Interviewer: How does a binder cover a greasy patch ringed by charged side chains? That is the problem on the phosphotransferase system mannitol/fructose-specific IIA component (Ntr-type).

The target sequence is: MNLVELLTPDRVCLNLPGNNKQEIIQSLLDLACATGKVSDKDAALHSVLQRESRMSTGMEFGVAIPHGKTDAVAELLAFLALKPEGVDFDALDGSRSRIFLFTLSPLARKGPHVQFLTDVSRLLTRAELREQLLTAETPQQAVDILLSGLPR

The starting 91-residue minibinder is: MEEEEEEEILKLYEEIFDIAQENGMIGMAFLLMEHIIEDVIDNEFIIDLFKDILKRIIKFVEKNYPNYKEKESIKDILDEFKEVLEKIENQ

Modelled complex:
Amino acid sequence: MNLVELLTPDRVCLNLPGNNKQEIIQSLLDLACATGKVSDKDAALHSVLQRESRMSTGMEFGVAIPHGKTDAVAELLAFLALKPEGVDFDALDGSRSRIFLFTLSPLARKGPHVQFLTDVSRLLTRAELREQLLTAETPQQAVDILLSGLPR
Amino acid sequence: MEEEEEEEILKLYEEIFDIAQENGMIGMAFLLMEHIIEDVIDNEFIIDLFKDILKRIIKFVEKNYPNYKEKESIKDILDEFKEVLEKIENQ
Repeated sequence: MNLVELLTPDRVCLNLPGNNKQEIIQSLLDLACATGKVSDKDAALHSVLQRESRMSTGMEFGVAIPHGKTDAVAELLAFLALKPEGVDFDALDGSRSRIFLFTLSPLARKGPHVQFLTDVSRLLTRAELREQLLTAETPQQAVDILLSGLPR
Repeated sequence: MEEEEEEEILKLYEEIFDIAQENGMIGMAFLLMEHIIEDVIDNEFIIDLFKDILKRIIKFVEKNYPNYKEKESIKDILDEFKEVLEKIENQ
């Protein structure tokens, strides 16, 4: 399953609520639960918090990739959430995080998440793409921007 | 999982690591290392396939992590992963 199939407009949030890491993670879980595909919200939340407690998923360039591995989902779910003003997400380089690529993965299958990370890696090294995303005015526009950066 | 499928996954891991190295993305390299180690722990029969990329990722992270805000957490986890790799090499 490629990025196109995972990130439909209903999986995009242009202005993620939250003023700290815990509130951001809660807002991301709310997005996931709105799909109706998370069978156990507390288990999903726990998996994300456990992973995050190991080491921050706030990465370079204002990007964060919070994630959880849990059988509360039957398939990989992925979300794009933007916070243009940024938030302190304990990024490894000390920057404020503005682009959140959030996933929930079932325990048994790793291939779809590896493919997702590959696609994300290709896209997020491009500063012009990151800047365009932060100016998106609709979820569909954000999806179109990401797709313009993928190889065919 | 068949060996051909794991070789295809290795190609993806190699691409992620190449990108991380070229762009100084230590966070992505560390996440990749974590993914690979979880795979190896769950299926020790694939260990020989992934051990060389693990060594290269560990070296990259070791060289670069002291400049990061989260350096103590990175060091602790990196030490854990190095112990796993040493066990693997000593079987």

Designer: It has to combine nonpolar packing with suitable partners for those charges. Every structure and binding effect here is computed, not measured.

Interviewer: True or false: Leu31→Val + His35→Ser outperforms the starting baseline.

Designer: False, they tie in predicted binding, so the baseline stays. In binder helix 2, valine keeps target Ile65 but loses Leu117, while serine gives up Leu117 and the hydrogen bond to target His113. Those contacts seem dispensable here.

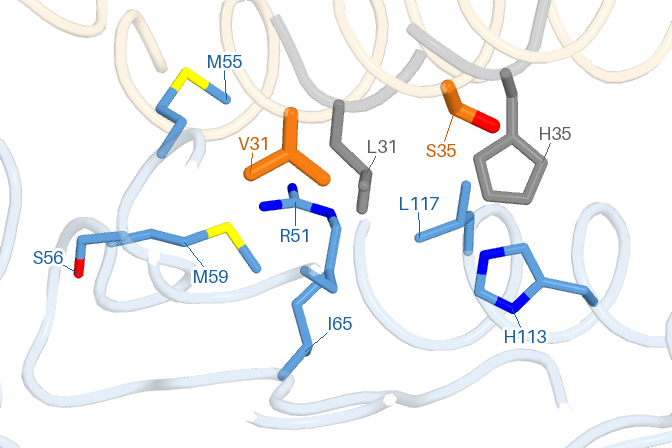
Leu31→Val + His35→Ser, with old side chains gray, new ones orange, and target residues, including Ile65, His113 and Leu117, blue. Dashes in these pictures mark polar contacts in a single prediction; some don't hold up in repeat predictions, and the text doesn't count them.

Interviewer: How does Gly27→Tyr + Met28→Ser alter recognition?

Designer: Predicted recognition worsens. Early in helix 2, tyrosine lies against target Glu60, Leu92 and Asp93, and serine hydrogen-bonds to Glu60. But the binder shifts, losing contacts with target Lys110 and Thr125, perhaps to accommodate the ring.

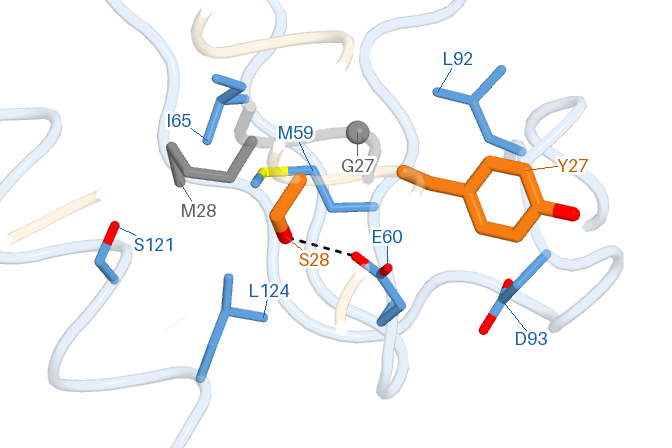
Gly27→Tyr + Met28→Ser with target Glu60, Leu92 and Asp93.

Interviewer: Is binding lost with Ile26→Leu + Phe81→Tyr?

Designer: No, predicted binding improves, and both replacements enter the baseline. Leucine keeps the backbone hydrogen bond to target Glu60. In helix 4, tyrosine hydrogen-bonds to target Arg54, which phenylalanine only grazes. The added hydroxyl may help, though neither replacement is tested alone.

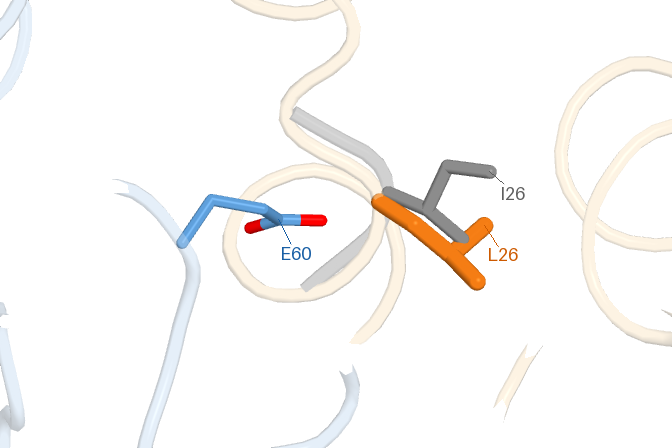
Ile26→Leu with target Glu60.

Interviewer: Where does Glu15→Ser + Gly27→Met stand against this baseline?

Designer: Far behind in predicted binding. Serine removes helix 1's salt bridge to target Arg122. Methionine reaches target Met55, Glu60 and Leu92, but binder loop residues Tyr68 and Lys69 lose contacts there. Again, bulk at position 27 may displace its neighbours.

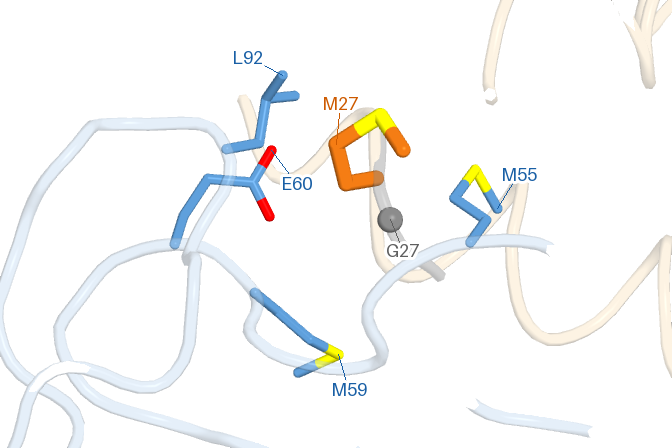
Gly27→Met with target Met55, Glu60 and Leu92.

Interviewer: Predict the consequence of Glu38→Asp + Asp39→Ser for engagement.

Designer: Probably no change, so neither is kept. On helix 2, the shorter acid still pairs with target Lys69, while serine abandons the salt bridge to target Lys110, which appears optional.

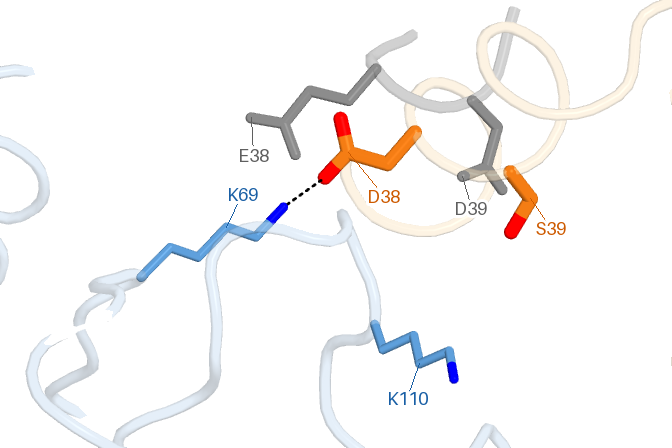
Glu38→Asp + Asp39→Ser with target Lys69 and Lys110.

Interviewer: True or false: Glu38→Arg + Glu80→Tyr beats the baseline.

Designer: False, the prediction is a tie, and the baseline holds. Salt bridges to target Lys69 and Arg54 disappear, tyrosine in helix 4 finds no lasting partner, and arginine rests against the like-charged Arg54. The contacts don't explain this tolerance.

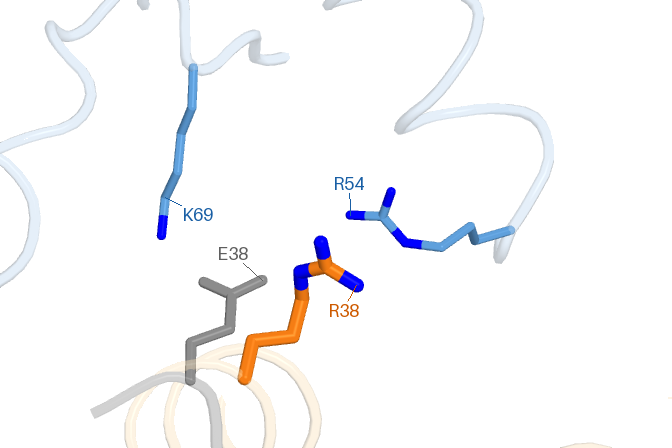
Glu38→Arg with target Arg54 and Lys69.

Interviewer: What does Met28→Arg + Glu70→Ile do to recognition?

Designer: Modelled recognition worsens. Methionine lightly contacts a mostly nonpolar patch; arginine presses against target Ile65 and hydrogen-bonds to Ser121, but burying its charge may be costly. Isoleucine keeps the loop's packing against target Leu92, while binder Lys69 loses its backbone bond there.

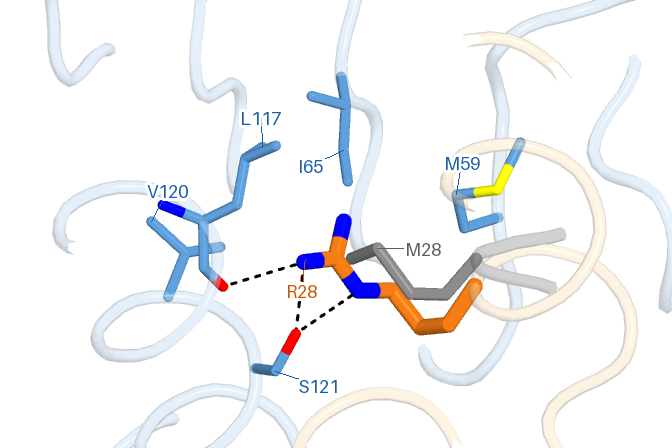
Met28→Arg with target Met59, Ile65 and Ser121.

Interviewer: Is binding lost with Phe30→Leu + Leu32→Ile?

Designer: No, a gain is predicted, and both join the baseline. In helix 2, leucine covers target Met55 as phenylalanine does, while position 32 has no lasting target contact either way. Binder Glu38 gains a salt bridge to target Arg54, and binder Glu70 takes over the backbone bond to target Leu92. The pair may let the helix settle better.

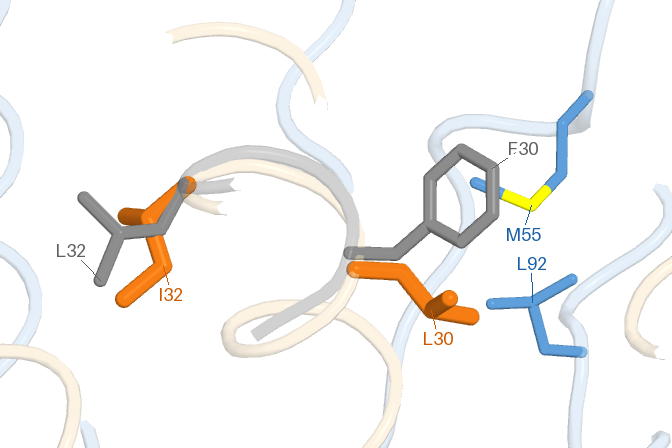
Phe30→Leu + Leu32→Ile with target Met55 and Leu92.

Interviewer: Where does Asn23→Phe + Leu31→Val stand?

Designer: Far behind the baseline in computed binding. Phenylalanine loosens helix 1's contact with target Thr125, valine trades target Leu117 for Met55 and Ile65, and binder Tyr68 loses target Glu60. Since valine is tolerated in the first trial, phenylalanine or the changed context may be responsible.

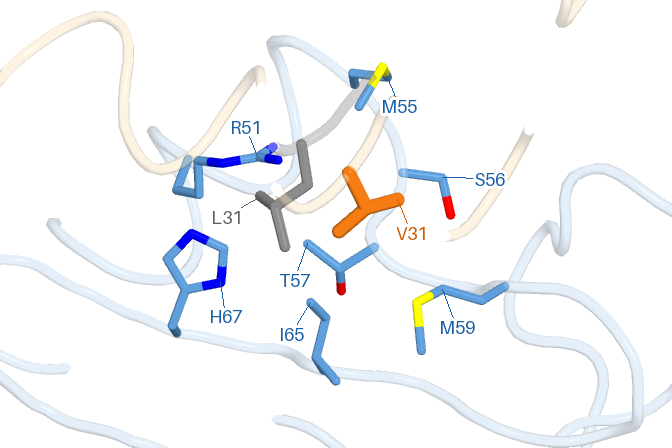
Leu31→Val with target Met55, Met59 and Ile65.

Interviewer: What do you predict for engagement with Leu30→Lys + His35→Glu?

Designer: Probably much weaker engagement. Lysine still contacts target Met55 but brings charge to a greasy surface. Glutamate leaves target His113 and Leu117 to bond with target His67 and Lys69, which apparently cannot compensate.

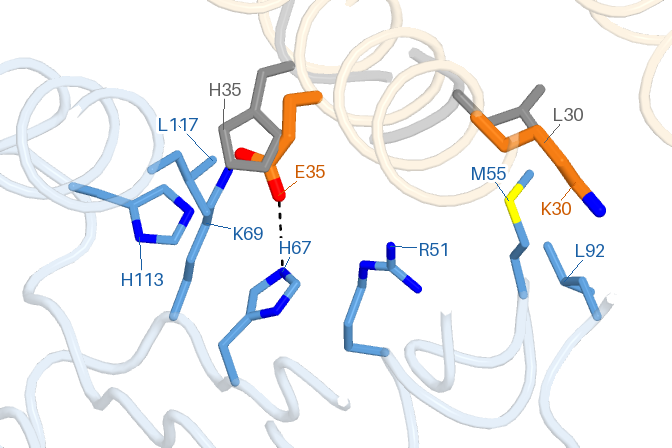
Leu30→Lys + His35→Glu with target Met55, His67, Lys69 and His113.

Interviewer: True or false: Gly24→Met + Tyr68→Phe outperforms the baseline.

Designer: False, it is predicted to underperform. Both sit in loops. Position 24 only brushes target Glu60 either way. Phenylalanine keeps target Leu92 but loses Asp93 and the hydrogen bond to Glu60, suggesting that tyrosine's hydroxyl matters.

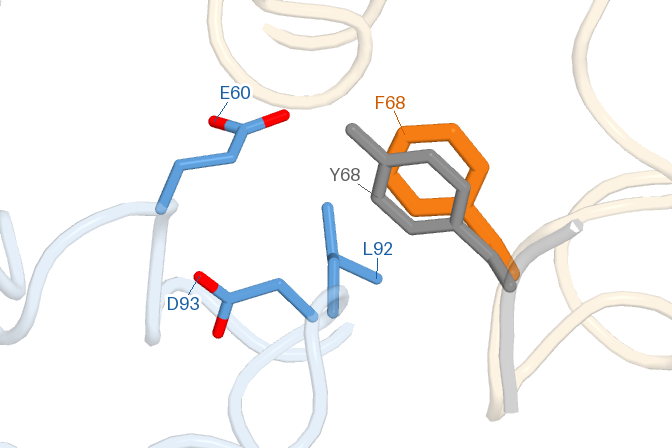
Tyr68→Phe with target Glu60, Leu92 and Asp93.

Interviewer: How does Leu12→Phe + Arg56→Lys affect recognition?

Designer: It worsens in the prediction. In helix 1, phenylalanine meets target Val114, Gln115 and Thr118, just as leucine does, and position 56 in helix 3 stays off the interface. Salt bridges to target Arg54 are rearranged, but the local contacts offer no clear explanation.

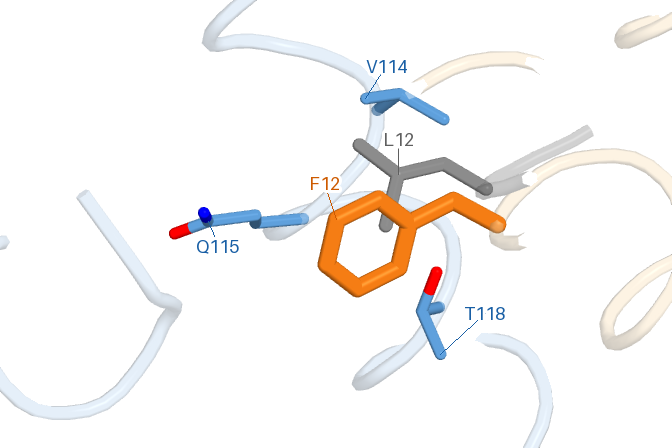
Leu12→Phe with target Val114, Gln115 and Thr118.

Interviewer: Is binding lost with Ile9→Leu + Glu34→Lys?

Designer: Yes, predicted binding declines. Leucine adds helix 1 packing against target Lys110 and Val114. In helix 2, however, lysine removes salt bridges to target Arg51 and Arg54 and sits near Arg51, plausibly repelling it.

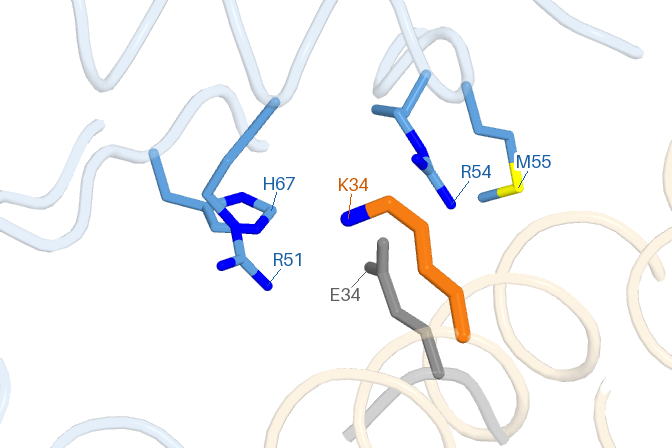
Glu34→Lys with target Arg51, Arg54 and Met55.

Interviewer: Where does Ile9→Met + Glu34→Lys stand?

Designer: Behind the baseline in predicted binding. Methionine reaches target Lys110, while lysine again puts positive charge beside target Arg51 in place of the salt bridges. The shared charge reversal is the likelier cause, though neither trial isolates it.

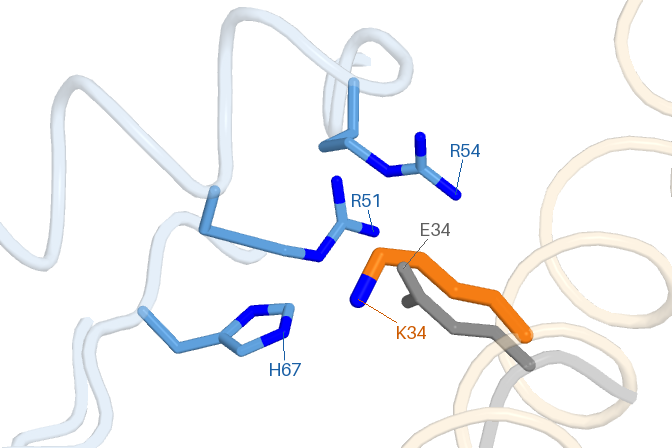
Glu34→Lys with target Arg51, Arg54 and His67.

Interviewer: Predict the effect of Asp39→Glu + Glu70→Gln on engagement.

Designer: Probably none, so the baseline stays. Glutamate still touches target Lys110 but loses the salt bridge. Glutamine preserves the backbone bond to target Leu92 and adds a hydrogen bond to target Asp90. These changes may cancel, or each may matter little.

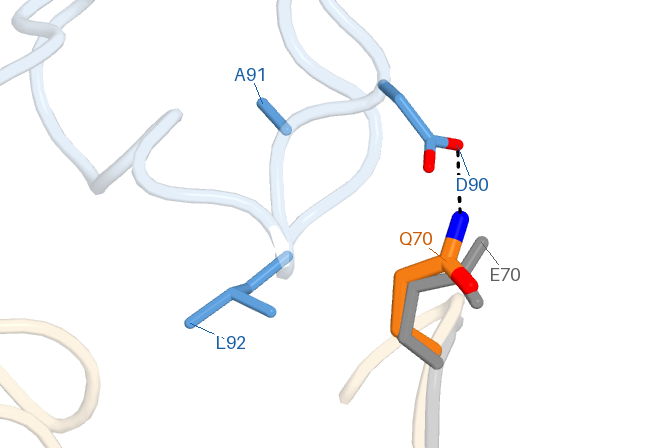
Glu70→Gln with target Asp90, Ala91 and Leu92.

Interviewer: Which design is best overall?

Designer: The one carrying Ile26→Leu + Phe30→Leu + Leu32→Ile + Phe81→Tyr. It is predicted to bind far better than the start, with a confidently modelled interface, although Tyr81's hydrogen bond is no longer among its steady contacts.

Its sequence is: MEEEEEEEILKLYEEIFDIAQENGMLGMALLIMEHIIEDVIDNEFIIDLFKDILKRIIKFVEKNYPNYKEKESIKDILDEYKEVLEKIENQ

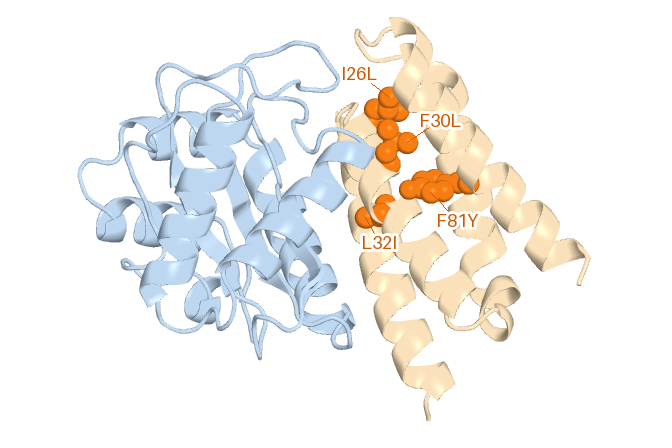
The final complex, with the target pale blue, the binder pale orange, and side chains that differ from the start as orange spheres.

Interviewer: What does this target want from a binder?

Designer: The replacements come in pairs, so individual preferences are inferences. The predictions favor aliphatic side chains on the greasy patches: binder Leu12 and Ile16 along the target helix bearing Val114 and Thr118, binder Met28 on target Ile65, and binder Leu30 on target Met55. Around these, they favor acids at binder 15 for target Arg122 and at binder 34 for target Arg51 and Arg54. Target Glu60 is best served by the backbone of binder Leu26 and Gly27 and the hydroxyl of Tyr68, whose loop also holds target Leu92.

Binder positions 38 and 39 look forgiving. The predictions argue against bulk at 27, phenylalanine at 12 or 23, positive charge at 28, 30 or 34, and possibly an acid at 35.